Designing a minibinder for the acyl-CoA thioesterase FadM

The target is the bacterial acyl-CoA thioesterase FadM: MRRGYPVLQDWTAFDLFLPSLPALKREAAMHDFHFTMPYKVRVADINYGGHVSNAVVLNYFQDGRIAYLDRLGGFSEMDIGGCGIILPEAHVLYRAEMFLGDELIIGVRISRLGRSSMVMACRIERDGEVTAEGTTNLVAFDYVRRKPVRLPDKFVAAVRQMEGLPQE

The starting binder is: DDFDRLIQFALSFVSNLDDVRELTITTDAFYPDADTFPVLVDEEKDDDGVYTFRFPNGFEVRIRLVKKEE

Co-folded model of the target and the binder:
């Protein structure tokens, strides 16, 4: 039995575990995403079935996450203003297959802010058609002390500005 | 970053991954240390079809799949 980390488990259990919610009847369109980036499917992305492997979609989400953090203010997965992030949960819906040479648009936004956690939504489109979408739950994390921490104020302010959320 | 690599490593042990419409991944609350990757200590699949992959220092990755409908 692993030694318990009550503070960490308490934070992750409340902030990070979001039930897999049914998709809304209408998916958000790409215009709801303030940050988008292009991506062209490469041969390394393709499985033996001739399409992008489902595991690679998580790499697309990560590519988008990294670019999004940089756009917010030069942040990275290791540094969001004095701490990094960890990724305890991901959820992916596969809508259509993608193929070598496809030109994709990857949209990224933060849809929810908690005290130490956040939900990042990703949407991938080809020619205006969604091919994959999902969420990742992220937690602000002190890699030196190995503990979750409160989201830094500068980071939260940047997110609220990017996403059009109220400042507090 | 190390979480994404461990997730991809665990996914490499999951059959029929390309036959699914939905994927849910949950990792342990513990942060993996430098010695966690890439040694798998144990794996199991429960009655609900959830794979659990265990790594050194008690880190776990849990993977749930929802198949495409016929």
């Amino acid at each position: 039995m692993r030694r318990g980390y009550p503070v960490l488990q308490d934070w992750t259990a409340f902030d990070l575990f979001l039930p897999s919610l049914p998709a809304l009847k209408r998916e958000a369109a790409m215009h709801d995403f303030h940050f988008t980036m292009p991506y062209k499917v490469r041969v390394a992305d393709i499985n033996y079935g001739g399409h992008v492997s489902n595991a690679v979609v998580l790499n697309y989400f990560q590519d988008g996450r990294i670019a999004y953090l940089d756009r917010l203010g030069g942040f990275s997965e290791m540094d969001i203003g004095g701490c990094g992030i960890i990724l305890p949960e991901a959820h992916v819906l596969y809508r259509a297959e993608m193929f070598l040479g496809d030109e994709l648009i990857i949209g990224v936004r933060i849809s929810r802010l908690g005290r130490s956690s956040m939900v990042m939504a990703c949407r991938i489109e080809r020619d205006g058609e969604v091919t994959a979408e999902g969420t990742t739950n992220l937690v602000a994390f002190d890699y030196v002390r190995r503990k979750p921490v409160r989201l830094p104020d500068k980071f939260v302010a940047a997110v609220r500005q990017m996403e059009g959320l109220p400042q507090e | 970053d190390d979480f994404d690599r461990l997730i991809q490593f665990a996914l490499s042990f999951v059959s029929n991954l390309d036959d699914v419409r939905e994927l849910t991944i949950t990792t342990d609350a513990f942060y993996p240390d430098a010695d966690t990757f890439p040694v798998l200590v144990d794996e199991e699949k429960d009655d609900d079809g959830v794979y659990t992959f265990r790594f050194p220092n008690g880190f776990e990755v849990r993977i749930r799949l929802v198949k495409k409908e016929e």

All structures here are computed, and so is every judgement that binding rises, falls or holds steady; nothing is measured.

The starting binder is the current lead until a variant beats it. Its F3 rests on target I86, while its L23 lies against target Y94 and shares backbone hydrogen bonds with V92. What does F3->L + L23->E do to complex formation? Complex formation is predicted to be strongly disfavoured, with no reliable binding pose. Burying a glutamate among largely nonpolar target side chains is probably costly, though the smaller residue at position 3 may share the blame.

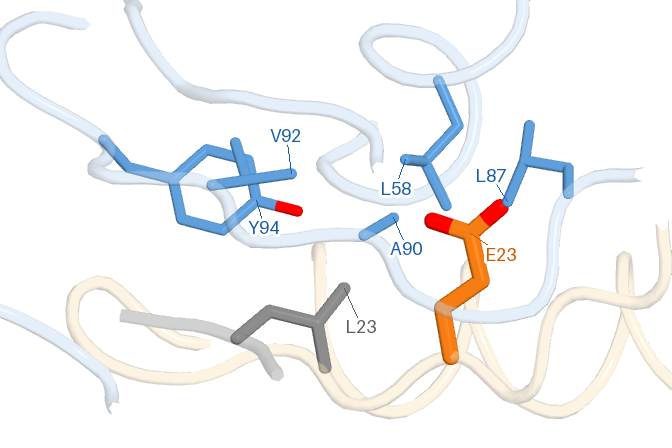
L23->E, laid onto the earlier pose near target L58, V92 and Y94, with the old side chain gray, the new one orange and target residues blue. These views use one predicted model apiece and draw its polar contacts as dashes; the description keeps to bonds found in a majority of the models.

Q8, in the binder's first helix, touches target A55 and hydrogen bonds to its backbone. After Q8->H, does the binder hold the target more or less avidly? Less avidly, the prediction says. H8 bonds to target N59 instead, which suggests that the stiffer ring cannot reproduce glutamine's fit at A55.

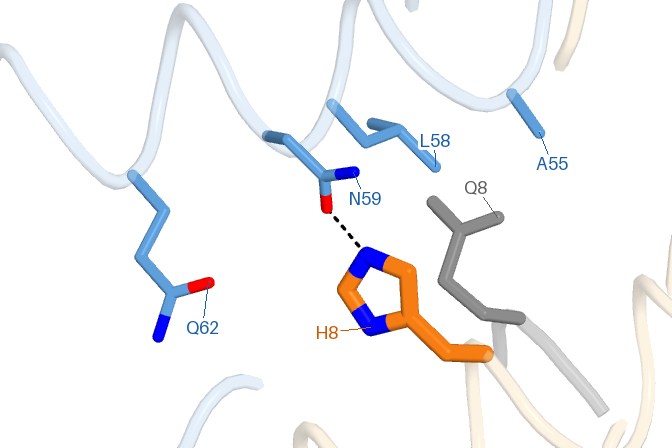
Q8->H beside target A55, L58, N59 and Q62.

F59, in the binder's fourth strand, has no lasting contact with the target. Is the F59->L variant worse at binding than the current lead? Yes, it is predicted to be far worse, and no dependable pose emerges. The contacts do not explain this; the phenylalanine may support the binder's own fold.

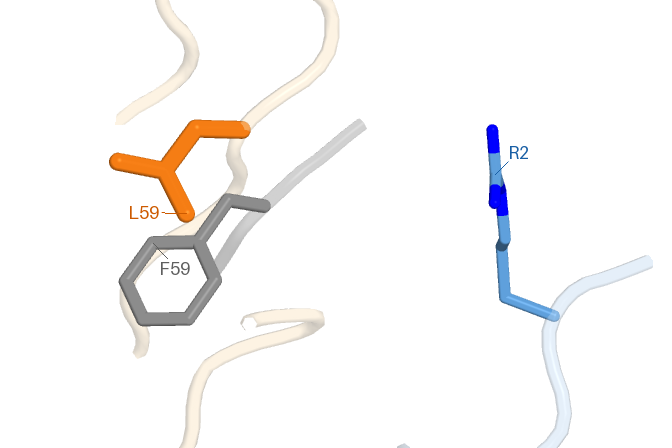
F59->L with target R2.

Binder L11 and L17 both touch target A55, and the L17 backbone hydrogen bonds to target N54. Does L11->M + L17->P affect binding? It seems to: predicted binding weakens. M11 still meets A55, but P17 only grazes target N47 and N54. Binder L23 gains contact with target V92, while F3 leaves target I86. Proline has no backbone NH and restricts the loop, which could explain the lost N54 bond, but neither substitution is tested alone.

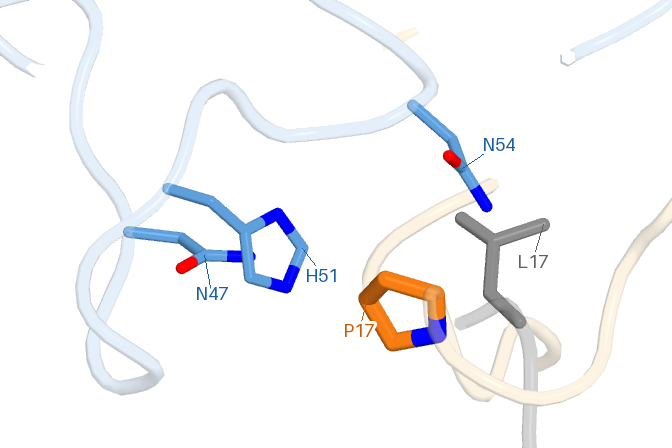
L17->P near target N47, H51 and N54, with the old binder laid onto the new pose.

Binder D1 hydrogen bonds to target Q62 and sits near the like charge of E77. How does D1->E bear on complex formation? The complex is predicted to be disfavoured. The pose shifts, leaving E1 just brushing target Y143. New contacts form with target L58 and N54, but binder D4 loses its bonds to Q62 and R65, and binder D18 its bond to N47. The shorter acid apparently suits that polar arrangement better.

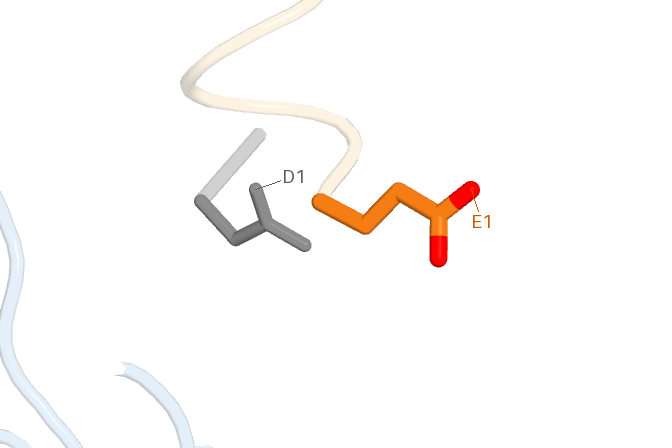
D1->E, with the old binder laid onto the new pose and no target residue near enough to draw.

Binder L17 meets target A55 with its side chain and N54 with its backbone. Does L17->N make binding more or less avid? Less avid, by prediction. The backbone bond survives, but the A55 contact goes and the pose moves, breaking the links from binder D4 to target R65 and from D18 to target N47. Since the proline variant also loses A55, leucine's nonpolar reach probably helps seat this loop.

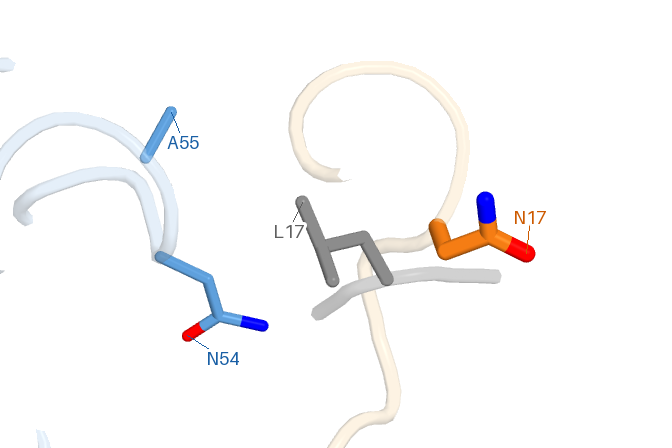
L17->N beside target N54 and A55.

E22, in the binder's first strand, lies across target H91 and L93. Is the E22->M variant a poorer binder than the current lead? Yes, it is expected to be poorer. M22 touches the same residues, and binder Q8 and T26 even gain contacts with target N59 and E89, respectively. The contacts leave this result unexplained.

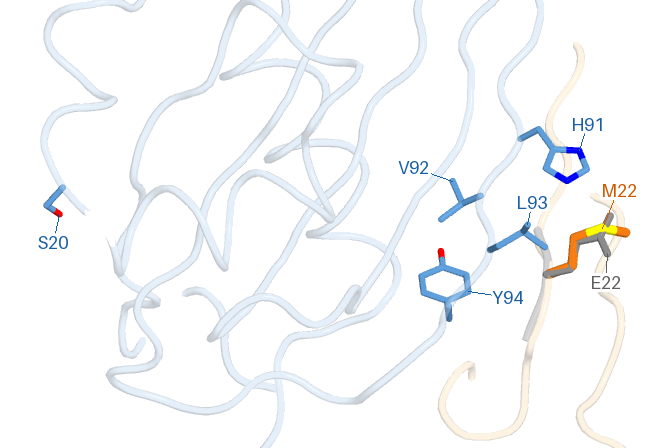
E22->M near target H91, V92, L93 and Y94.

V20, in the loop just before that strand, leans on target Y94. Does V20->A change how the binder binds? It seems to: predicted binding improves, and this variant becomes the current lead. A20 gives up Y94, and its backbone hydrogen bonds to target N54. Binder L17 now also presses against N54 and L23 against target V92, though D18 leaves target H51. Trimming the branched side chain probably lets the loop settle closer.

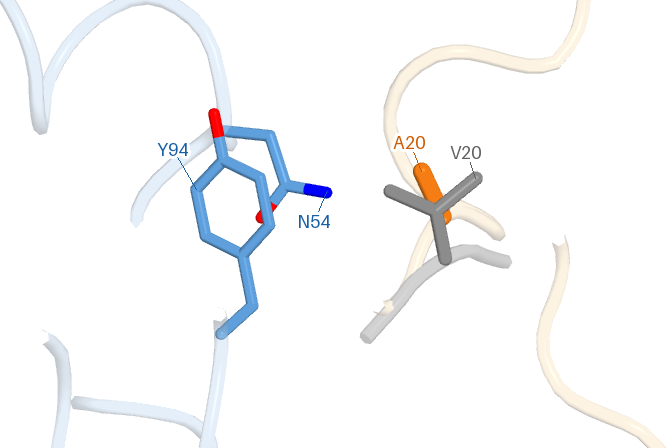
V20->A with target N54 and Y94.

Binder I25 pairs its backbone with target A90, and A29, in the following loop, touches target Y5. What is the outcome of I25->D + A29->G for complex formation? It is predicted to be heavily disfavoured, and the binder finds no convincing pose. Aspartate is a poor strand former and brings charge to a nonpolar site, while glycine loosens the loop. Either could be responsible.

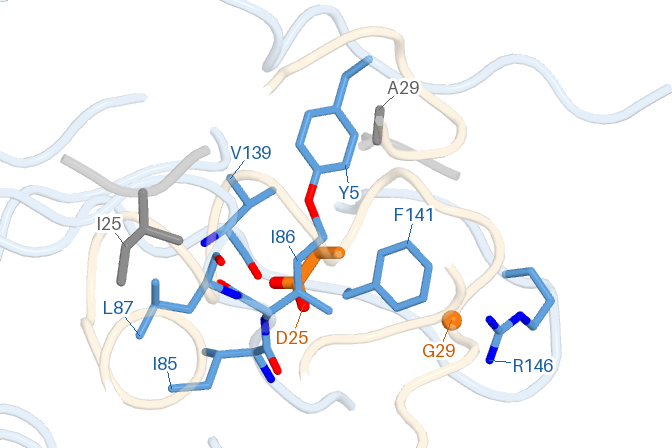
I25->D + A29->G, laid onto the earlier pose near target Y5, I86, L87 and F141.

L11 sits in the binder's first helix against target A55. After L11->F, is the target bound more or less avidly? The calculation says less avidly. F11 reaches both A55 and L58, and binder I25 gains contact with target A90, but F3 comes away from target I86. That loss also accompanies the variant containing M11, so replacing this leucine may disturb how the helix sits.

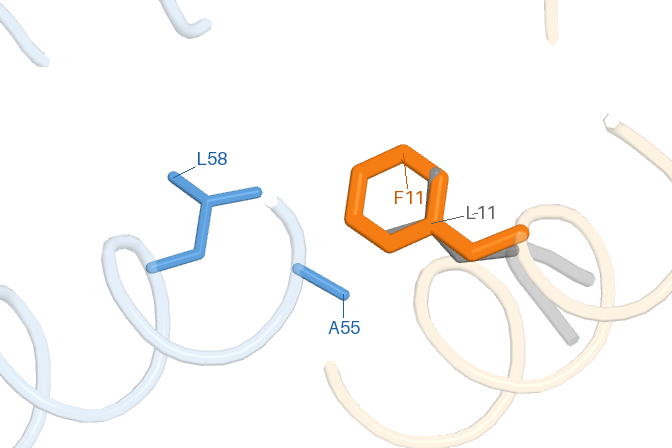
L11->F beside target A55 and L58.

Binder Q8 hydrogen bonds to the backbone of target A55. Binder T27 does likewise with target L87 and also pairs backbones with P88. Does Q8->L + T27->V bind worse than the current lead? Yes, modelled binding is worse. L8 lies against A55 and L58, and V27 keeps the P88 pairing, but neither side chain can hydrogen bond. Binder Y31 also loses its backbone bond to target R146. Nonpolar contact seems a poor exchange for these bonds, though the cost of each substitution is unknown.

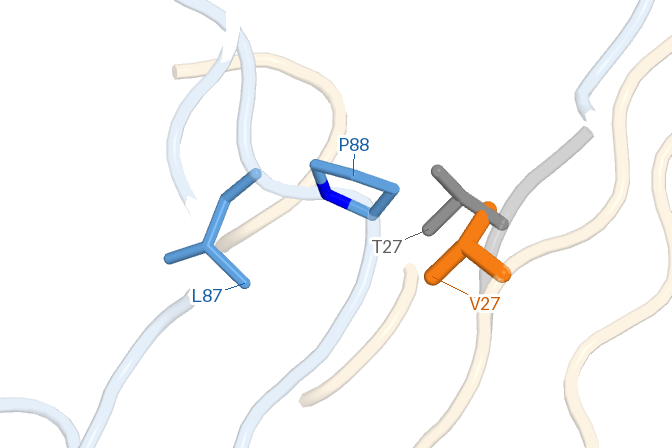
T27->V beside target L87 and P88.

R62, in the binder's fourth strand, makes no regular contact with the target, whereas binder K68 forms a salt bridge with target E97. Does R62->A + K68->S affect binding? It does not appear to: the prediction is about the same, and the current lead stays. Neither new residue engages the target, while binder F3 picks up target Y143 and I25 picks up L58. The salt bridge looks dispensable, unless those gains offset its loss.

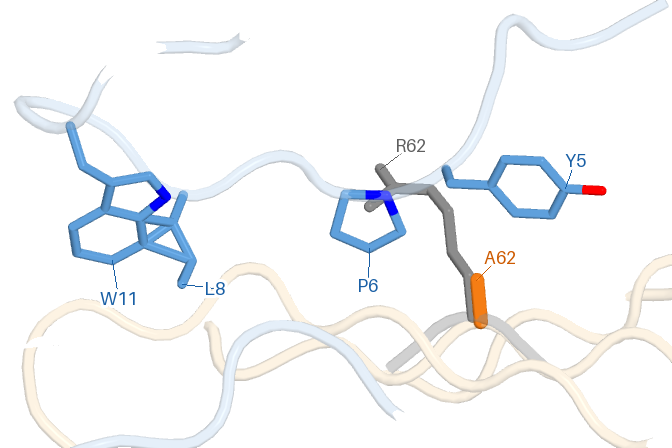
R62->A near target Y5, P6, L8 and W11.

D33, in a binder loop, only skims target R146. What should D33->Q do to complex formation? It is predicted to leave it essentially unaffected, so the substitution is not kept. Q33 skims R146 too, suggesting that this contact is too marginal for charge to matter.

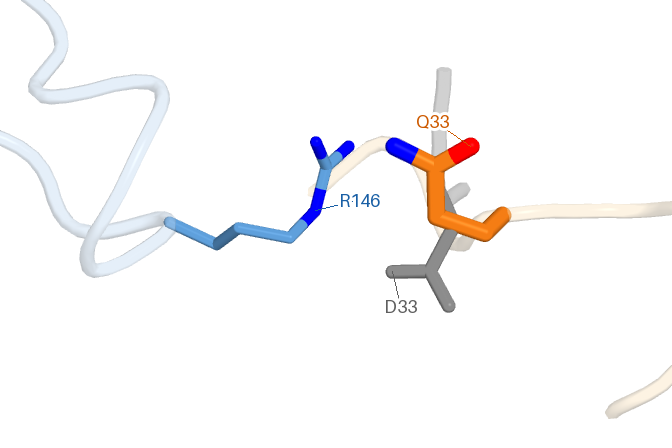
D33->Q with target R146.

Binder L23 touches target V92 and Y94 and pairs backbones with V92, while binder T26 touches target L8. After L23->M + T26->W, is binding more or less avid? More avid, it is predicted, and both substitutions enter the current lead. M23 retains the pairing and the Y94 contact and now reaches target L58. W26 lies against target E89, and binder Y31 gains contact with target F141. Flexible methionine may fill the nonpolar site better, and tryptophan offers a broad surface, but the credit cannot be divided.

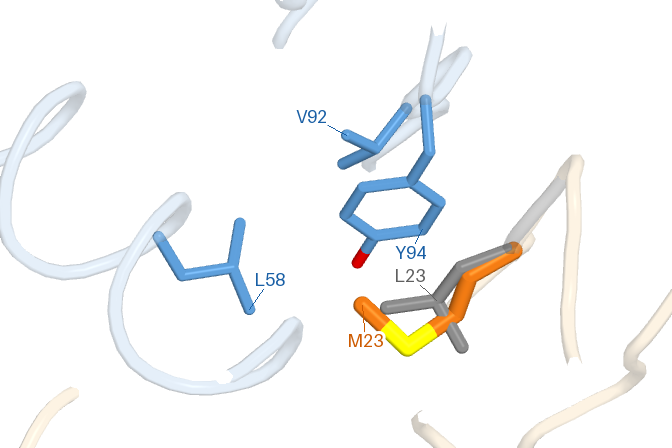
L23->M among target L58, V92 and Y94.

Binder R21 pairs its backbone with target Y94, and E22 rests on target L93. Is the R21->D + E22->P variant weaker than the current lead? Yes, far weaker by prediction, with no trustworthy pose. Proline in a strand removes a backbone donor and tends to kink the chain, and aspartate also favours strands poorly. Together they probably spoil the pairing with the target.

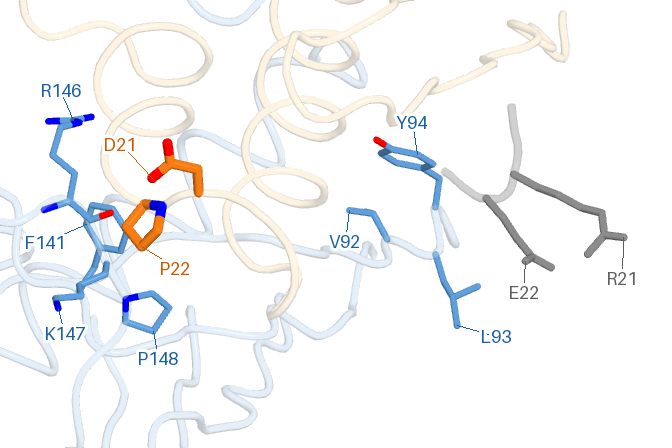
R21->D + E22->P, laid onto the earlier pose, with target residues including V92, L93 and Y94.

D4, in the binder's first helix, touches and hydrogen bonds to target Q62, forms a salt bridge with R65 and lies near E77. Does D4->E make a difference to binding? Apparently not: predicted binding is comparable, and D4 is retained. E4 loses the hydrogen bond but still touches Q62 and bridges to R65, so charge may matter more here than length.

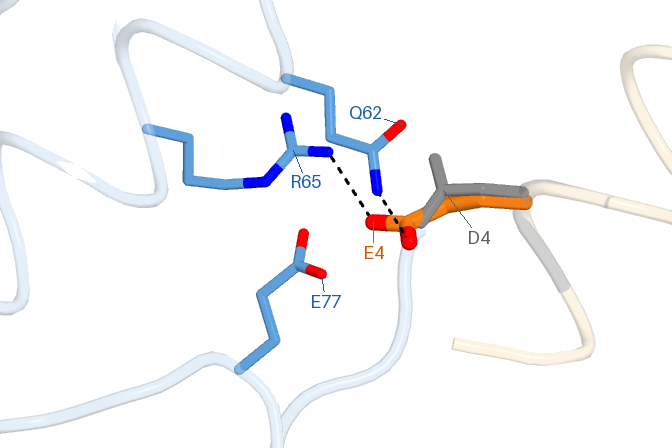
D4->E near target Q62, R65 and E77, with the old binder laid onto the new pose.

Binder D18 hydrogen bonds to target N47 and the N54 backbone, and touches S53. What follows from D18->E for complex formation? It is predicted to be about unchanged, so the current lead stands. E18 keeps these interactions and adds contact with N54, while binder A20 loses its bond to that residue. The gain and loss may cancel.

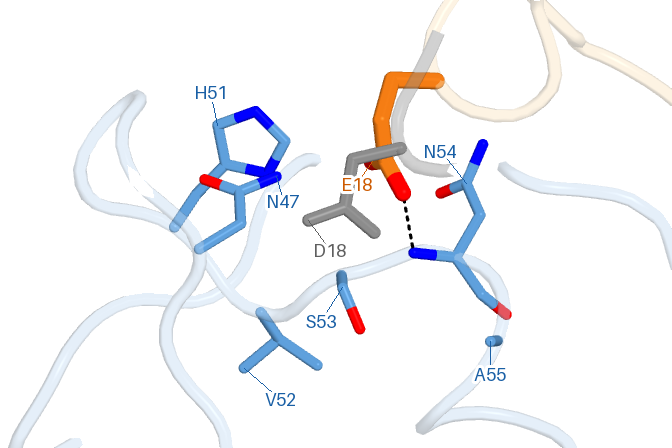
D18->E near target N47, S53 and N54.

The best design overall carries V20->A + L23->M + T26->W. It is predicted to bind far better than the starting binder, with a confidently modelled interface.

Its sequence is: DDFDRLIQFALSFVSNLDDAREMTIWTDAFYPDADTFPVLVDEEKDDDGVYTFRFPNGFEVRIRLVKKEE

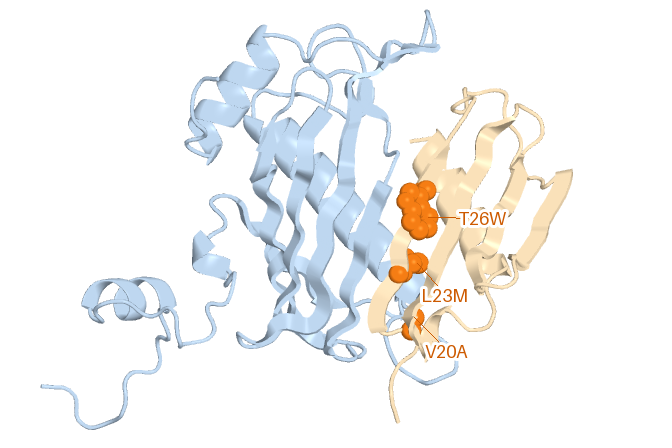
The final complex, with the target pale blue, the binder pale orange and the side chains that differ from the start as orange spheres.

The predictions favour a binder that extends the target's sheet, with binder positions 21, 23, 25 and 27 pairing with target Y94, V92, A90 and P88. Along this strand they favour nonpolar residues at 23 and 25, glutamate at 22 and threonine's hydroxyl at 27, with M23 and W26 supported as a pair. In the preceding loop, they favour leucine at 17, either acid at 18 and a small residue at 20, gathered around target N47, N54 and A55.

At the binder's start and along its first helix, the predictions favour aspartate at 1, an acid at 4 facing target R65, and Q8 and L11 against target A55. Aromatic F3 and Y31 cover target I86 in the final model. Positions 33, 62 and 68 look tolerant, whereas F59 is best kept despite its lack of steady target contact. The predictions argue against acids at 23 or 25, proline in the pairing strand or the loop before it, and trading side-chain hydrogen bonds for nonpolar contact, although these warnings rest on paired substitutions.